# Fitting a minibinder to the helix and loops of a NUDIX domain protein

The chemical problem at this site, on a NUDIX domain protein from Eubacteriales, was that charged and aromatic side chains lay intermixed across a helix and its neighboring loops. A binder had to cover the rings without stranding the charges beside them. None of these binders was made or assayed, so every structure and outcome is a computed prediction.

Target sequence: MDQDCGFQKGETWFYYRVAAFIIEEQCLLMAWDPQKAMYVPLGGGVHLHESGTDALRRQVYEETGIHYEVKRLAEVHEHFYEGKTASLTGLTCHEMTLYYLMKSKGKQFWLDPMTSQERHLSLEWLKLEKIHQYPLDPSFPLAWFDRMPREVQYQVFDERDSK

Starting minibinder, 70 residues: MFDFDDFTPEEQAILLEFSKKFLALRDEYLEFRAAGGTFQEASAYLDEKDGILDEEYFAAKDEIIAKKLQ

Backbone model:
């Protein structure tokens, strides 16, 4: 059985996930999450038996029907937040996300929302020149897009420190 | 650069026919997974078909754009 890399110890939940930066024609591919009313990156949990890059290629294909290859690791991101779901309620969540820049195909694929996938998320190409104007998930590492640095970045987003 | 909405309904229909073809290949993948195959095995199985479809899609999109620029 395919299980995600994650575990609970005490009141802490740890989760390992991967996410994609897919950039074509100066646009970033994102998914609209109607429940959150915000854009989220493509990706998800890594299965126990697979590498992060294999998981990402799999999840991008399953969400889009389009094969993308990984170009490079862009950012390692740690997110600390309070759990809000039934199984995570009352837990401090520690989410580690590896963000990968995907290899460009040179052009956008148009992914019709009416024919798109089981997850029921609309995929959209967001213009990079206006990227700061979209309602992006606050944990998304938007600062990376200011310079698109060639070196792997490391960031911590700790929501437990609201004081 | 052209957004999807910059295309006529006829041009959009051509491009969306490619969405159907990509999803049909994914359906074939899902059948392979249901039969016990892995994504890694499916990638080897479908890579040629996906590559051909990518080339056909880009050729069709390029032809539409070239016509619009005339």
């Amino acid at each position: 059985m395919d299980q995600d890399c994650g575990f609970q110890k005490g009141e802490t939940w740890f989760y390992y996930r991967v996410a994609a930066f897919i950039i074509e024609e100066q646009c970033l591919l994102m998914a609209w999450d109607p429940q959150k009313a915000m854009y989220v990156p493509l990706g998800g949990g890594v299965h126990l038996h697979e590498s992060g890059t294999d998981a990402l290629r799999r999840q991008v294909y399953e969400e889009t029907g389009i094969h993308y290859e990984v170009k490079r690791l862009a950012e390692v991101h740690e997110h600390f937040y309070e759990g809000k779901t039934a199984s995570l309620t009352g837990l401090t969540c520690h989410e580690m996300t590896l963000y990968y820049l995907m290899k460009s195909k040179g052009k956008q694929f148009w992914l019709d929302p009416m024919t798109s996938q089981e997850r029921h998320l609309s995929l959209e190409w967001l213009k990079l020149e206006k990227i700061h104007q979209y309602p992006l998930d606050p944990s998304f590492p938007l600062a990376w897009f200011d310079r698109m640095p060639r070196e792997v970045q490391y960031q911590v987003f700790d929501e437990r420190d609201s004081k | 650069m052209f957004d999807f909405d910059d295309f006529t309904p006829e041009e959009q229909a051509i491009l969306l026919e490619f969405s159907k073809k990509f999803l049909a290949l994914r359906d074939e993948y899902l059948e392979f997974r249901a039969a016990g195959g892995t994504f890694q095995e499916a990638s080897a199985y479908l890579d040629e078909k996906d590559g051909i479809l990518d080339e056909e899609y880009f050729a069709a999109k390029d032809e539409i754009i070239a016509k619009k620029l005339q």

Every mutation refers to the binder. Each mutant was built on, and compared with, the current lead, initially the starting design.

## 1. Y57D

Binder Tyr57, in helix 2, lay against target Phe109 and hydrogen-bonded to the backbone of target Trp110. Aspartate there was predicted to be severely damaging, and the complex could not be modelled reliably. A short carboxylate probably could neither cover the ring nor reach the backbone.

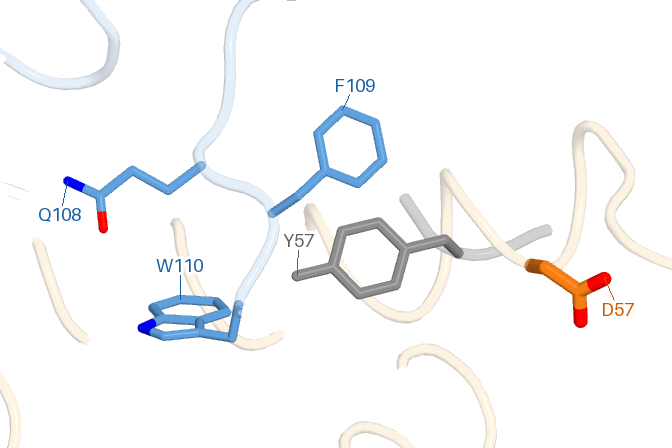
Y57D overlaid on the lead's pose, with the old side chain gray, the new one orange, and target Gln108, Phe109 and Trp110 blue. Only one of the repeated predictions is pictured each time, with dashes for its possible hydrogen bonds; some don't hold up in repeat predictions, and the text doesn't count them.

## 2. Y57Q

The same tyrosine, with its contacts to target Phe109 and Trp110, became glutamine. This was predicted to be very harmful, leaving the binding mode uncertain. Glutamine is neutral and can hydrogen-bond, so charge alone was unlikely to explain the aspartate result. Both mutants lacked tyrosine's ring and reach.

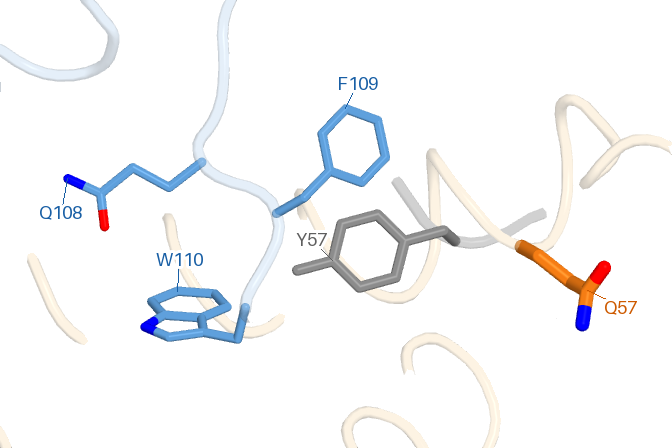
Y57Q overlaid on the lead's pose, beside target Gln108, Phe109 and Trp110.

## 3. Y29L+D54Q

Binder Tyr29, in helix 1, rested on target Tyr61 and Glu62 and hydrogen-bonded to the glutamate. Binder Asp54, in helix 2, formed a salt bridge with target Lys105. The pair was predicted to be highly damaging, and no dependable arrangement emerged. Leucine removed a hydroxyl and glutamine a charge, and either loss could have been responsible.

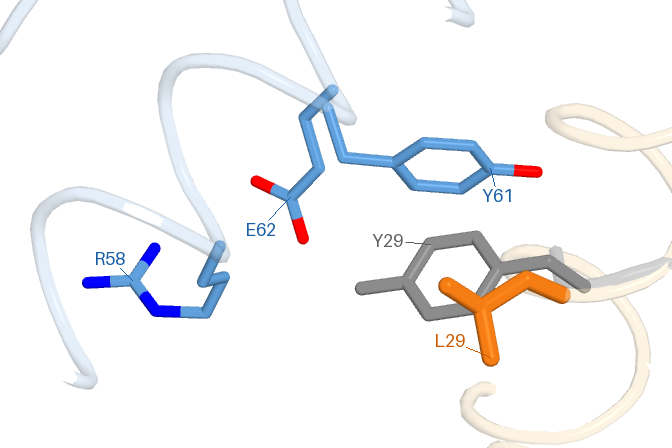
Y29L overlaid on the lead's pose, near target Arg58, Tyr61 and Glu62.

## 4. F39L

Binder Phe39, in helix 2, nestled among target Arg57, Arg58, Tyr61 and His67. Leucine was predicted to be strongly harmful, with no trustworthy placement of the binder. Hydrophobicity alone was apparently insufficient: a flat ring can lie against arginines and other rings in a way that a branched chain cannot.

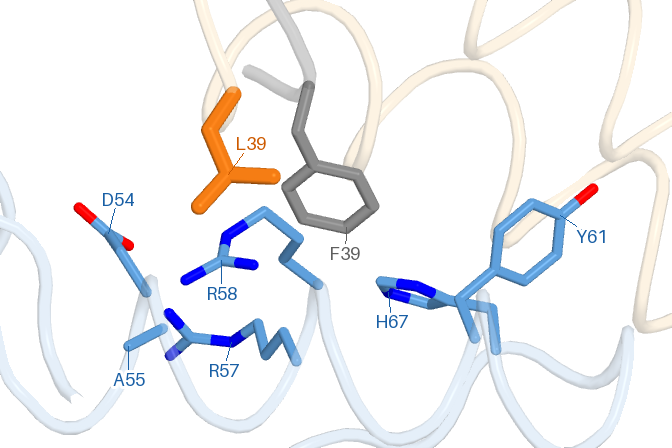
F39L with target Arg57, Arg58, Tyr61 and His67.

## 5. D3Y+R26N

Asp3, in the binder's N-terminal loop, paired with target Lys127. Binder Arg26, in helix 1, ran along target Tyr61 and Glu62 and hydrogen-bonded to both through backbone atoms. Together the mutations were predicted to be very damaging, and the interface was left undefined. Asparagine may have been too short to replace arginine, but the loss of the aspartate's charge could also have mattered.

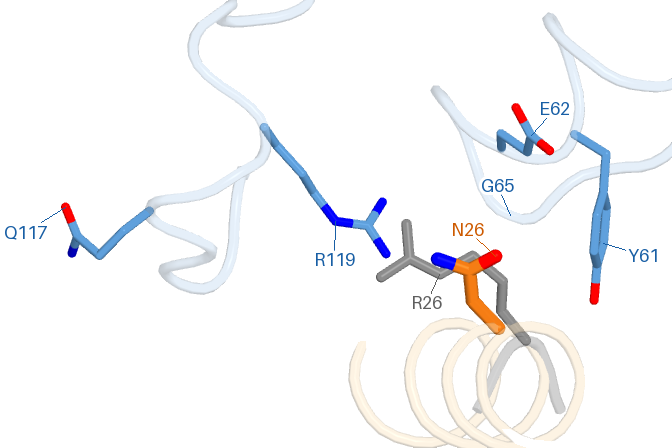
R26N near target Tyr61, Glu62 and Gly65.

## 6. F39E+Y57M

Binder Phe39 sat by target Arg57, Arg58, Tyr61 and His67, and binder Tyr57 by target Phe109 and Trp110. Replacing both was predicted to be harmful, and gave no credible model of the complex. Glutamate might in principle pair with the arginines, and methionine can cover a ring, but together they evidently did not make up for the aromatics.

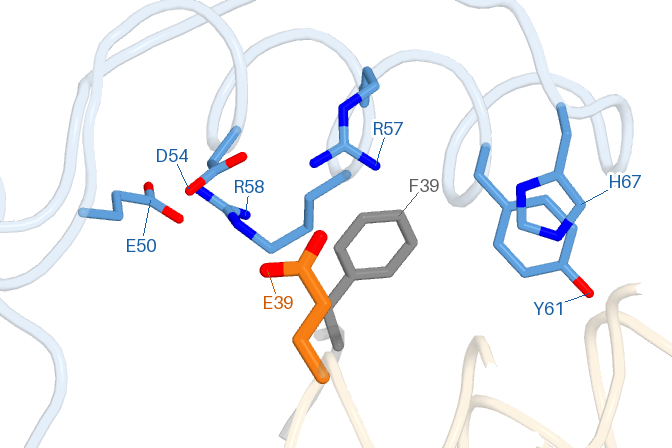
F39E overlaid on the lead's pose, among target Arg57, Arg58, Tyr61 and His67.

## 7. F18Y

Binder Phe18, in helix 1, had no persistent contact with the target. Adding a hydroxyl was predicted to be helpful, and this mutant became the current lead.

Tyr18 made no lasting contact either. Elsewhere, binder Leu46 met target Tyr61, and binder Asp47 gained a hydrogen bond to target His67 while Asp50 lost one. Asp47 also approached the like-charged target Glu69. The helices may have settled differently, but the contacts did not explain the gain.

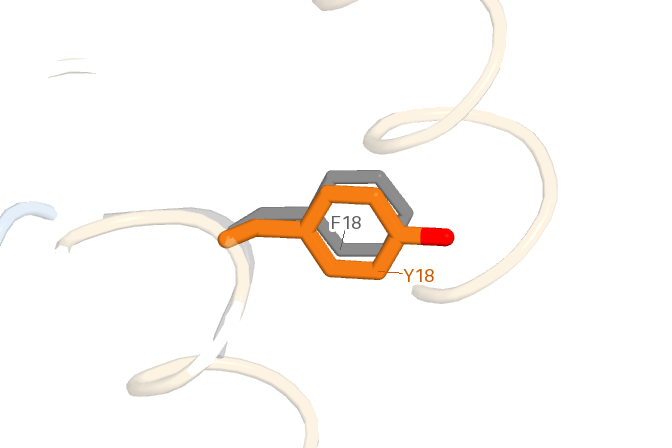
F18Y, with no target residue close enough to be drawn.

## 8. Q40S+S43M

In binder helix 2, Gln40 brushed target Glu50 and Asp54, while Ser43 grazed target His67. The double mutation was predicted to be harmless, with no real gain, and was not kept.

Ser40 had no regular partner, but Met43 reached target Tyr61. Binder Ser19 gained a hydrogen bond to the backbone of target Asp112, and binder Asp62 leaned on target Lys107. Meanwhile, binder Phe22, Leu46 and Asp47 lost contacts with target Phe109, Tyr61 and His67, respectively. Gains and losses plausibly cancelled.

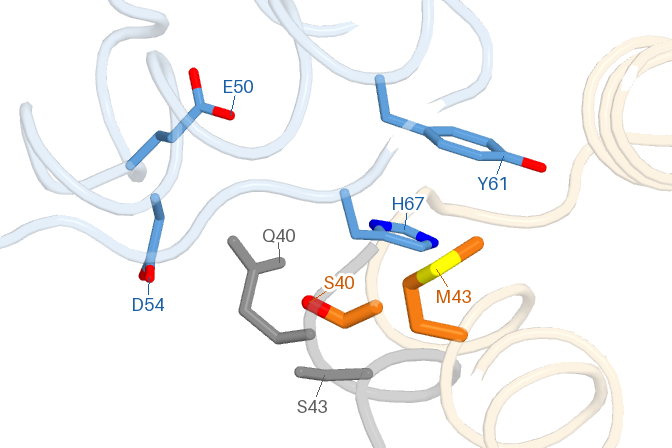
Q40S+S43M with target Glu50, Asp54, Tyr61 and His67.

## 9. Y29R

Binder Tyr29, lying against target Tyr61 and hydrogen-bonded to target Glu62, became arginine. The change was predicted to be severely harmful, and the binder found no convincing position. Although arginine could pair with the glutamate, it would replace a rigid ring with a flexible cation near target Arg58, probably a poor trade.

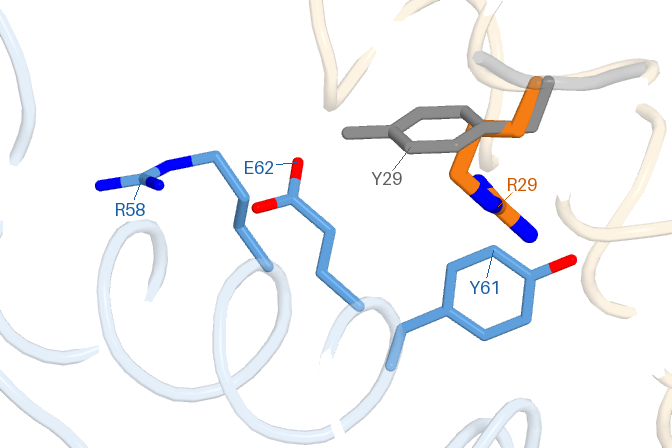
Y29R overlaid on the lead's pose, near target Arg58, Tyr61 and Glu62.

## 10. R33Y

Binder Arg33, in helix 1, formed salt bridges with target Asp2 and Glu62, despite having target Arg58 nearby. Tyrosine was predicted to be highly damaging, leaving the docking uncertain. Pairing with the acids seemed to be worth more than any relief from the neighboring positive charge.

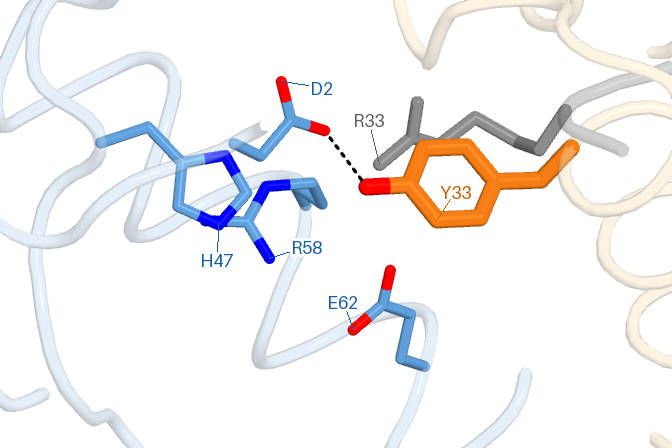
R33Y with target Asp2, Arg58 and Glu62.

## 11. F2L+I65L

Phe2, in the binder's N-terminal loop, skimmed target Trp110, and binder Ile65, in helix 2, had no regular target contact. These conservative changes were predicted to be harmful.

Neither leucine engaged the target consistently. Binder Asp50 lost a salt bridge to target Lys105, binder Asp54 stopped resting against that lysine, and binder Lys61 came away from target Trp110. The effect seemed indirect and could not be assigned to either mutation.

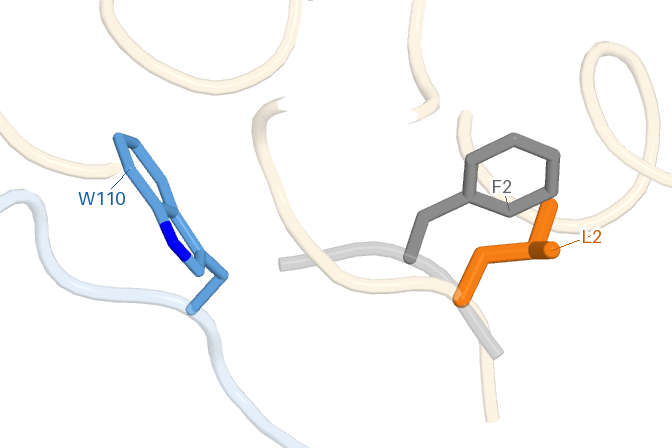
F2L beside target Trp110.

## 12. Y29Q

Glutamine replaced binder Tyr29, the partner of target Tyr61 and Glu62. This was predicted to be very damaging, with no well-defined complex. Like arginine, glutamine can donate a hydrogen bond, so the position appeared to need more than a donor. Leucine, though never tried alone, was also consistent with a need for the whole phenol.

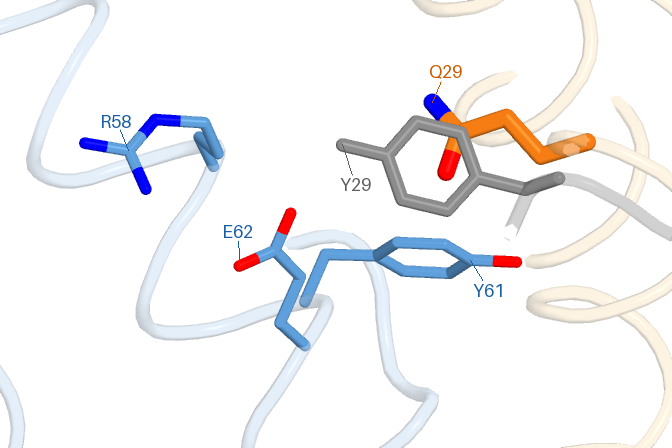
Y29Q overlaid on the lead's pose, near target Arg58, Tyr61 and Glu62.

## 13. S19A+L46F

In the current lead, Ser19 of helix 1 lightly touched target Trp110 and Leu111, and Leu46 of helix 2 rested on target Tyr61. The combination was predicted to be strongly harmful, and its geometry could not be trusted. Phenylalanine may have crowded the tyrosine, or the serine hydroxyl may have been missed.

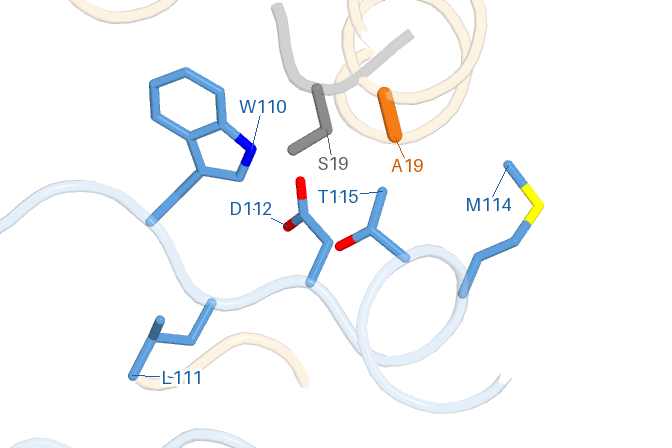
S19A near target Trp110, Leu111 and Asp112.

## 14. S43M+D50Q

Binder Ser43 grazed target His67. Binder Asp50, also in helix 2, lay against that histidine, hydrogen-bonded to its backbone and paired with target Lys105. This mutant was predicted to be advantageous and became the current lead.

Met43 covered target Tyr61 and His67, which Gln50 only brushed, and binder Gln40 gained a hydrogen bond to target Asp54. Binder Phe39 and Asp47 lost contacts with His67, as did binder Leu46 with Tyr61. Methionine's flexible, nonpolar chain plausibly suited the two rings. It had brought no gain alongside Q40S, however, so the credit belonged to the pair.

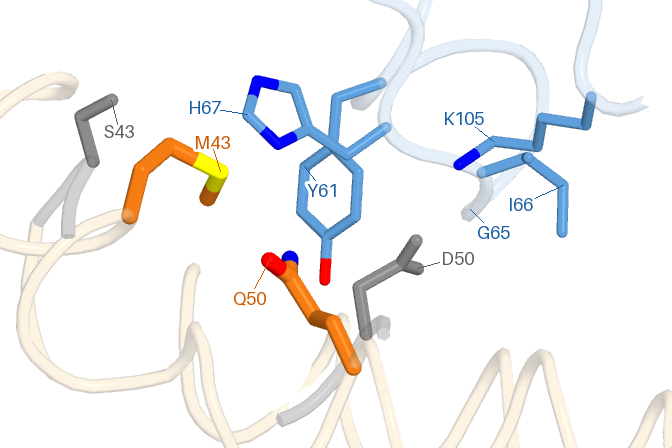
S43M+D50Q with target Tyr61, His67 and Lys105.

## 15. L23Q

Binder Leu23, in helix 1, sat against target Thr115. Glutamine was predicted to be severely damaging. It merely skimmed target Met114, and binder Arg26 no longer lay along target Tyr61. A nonpolar side chain here may have helped seat helix 1, and with it the arginine one turn away.

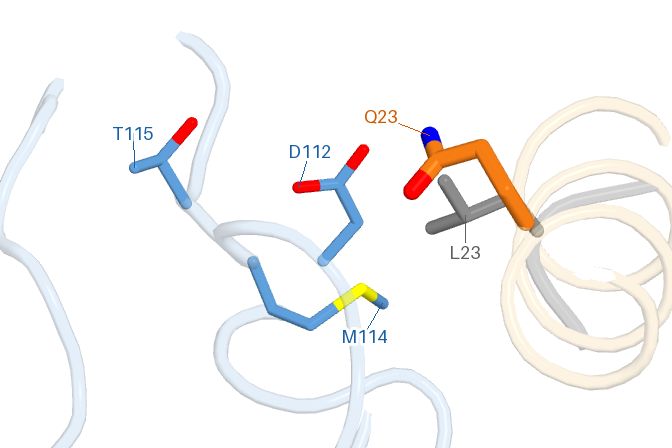
L23Q near target Asp112, Met114 and Thr115.

## 16. F58V

Binder Phe58, in helix 2, contacted target Lys105, Lys107 and Phe109. Valine was predicted to be helpful and was kept.

Val58 still touched target Lys107 and Phe109, while binder Asp54 settled against target Lys105 and binder Lys61 against target Lys107. The smaller side chain probably let its neighbors approach the loop more closely.

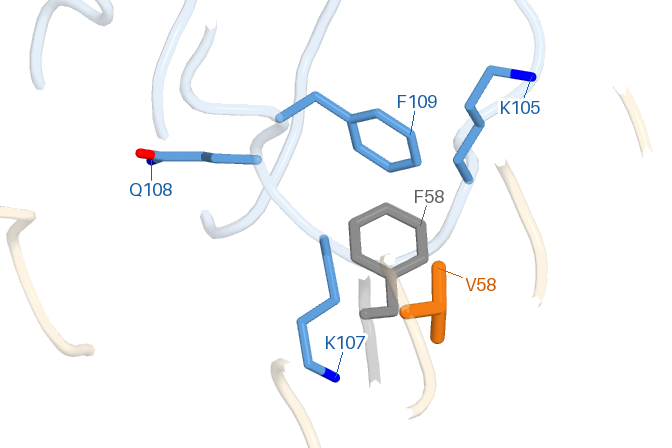
F58V with target Lys105, Lys107 and Phe109.

## The final design

The best design carried F18Y+S43M+D50Q+F58V. It was predicted to be far better than the start, and its interface was modelled with confidence.

Final sequence: MFDFDDFTPEEQAILLEYSKKFLALRDEYLEFRAAGGTFQEAMAYLDEKQGILDEEYVAAKDEIIAKKLQ

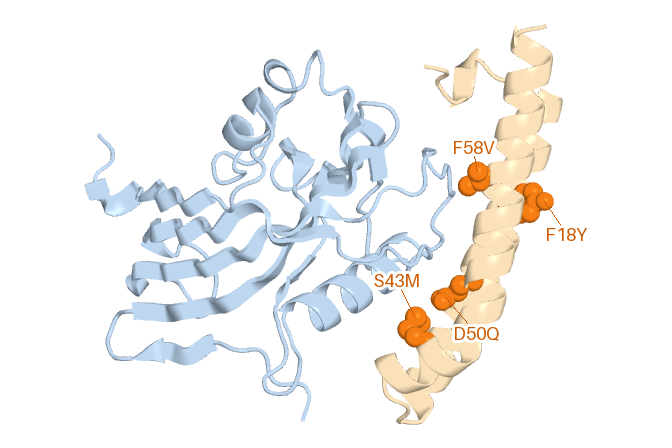
The final complex, with the target pale blue, the binder pale orange, and side chains that differ from the start as orange spheres.

## What this target wants

Along the target helix, the predictions favored binder Phe39 against Arg57, Arg58 and Tyr61, a tyrosine at binder position 29 against Tyr61 and Glu62, and a positive charge at binder position 33 to pair with Glu62. Binder Arg26 also lay there, though it was never changed alone. Met43 and Gln50 were favored together, with the methionine over target Tyr61 and His67 and the glutamine hydrogen-bonded to Tyr61 in the final model.

At the target's long loop, the predictions favored binder Tyr57, reaching Phe109 and the Trp110 backbone, with a compact hydrophobe at binder position 58 and leucine over glutamine at 23. Binder Asp3, Asp54 and Asp62 paired with target Lys127, Lys105 and Lys107, although their individual worth was not established. Away from the interface, tyrosine was preferred at binder position 18 for unclear reasons.

The predictions argued against giving up the rings at binder positions 29, 39 and 57, neutralizing position 33, or making position 23 polar. They also cautioned against assuming that conservative changes at the periphery would be tolerated.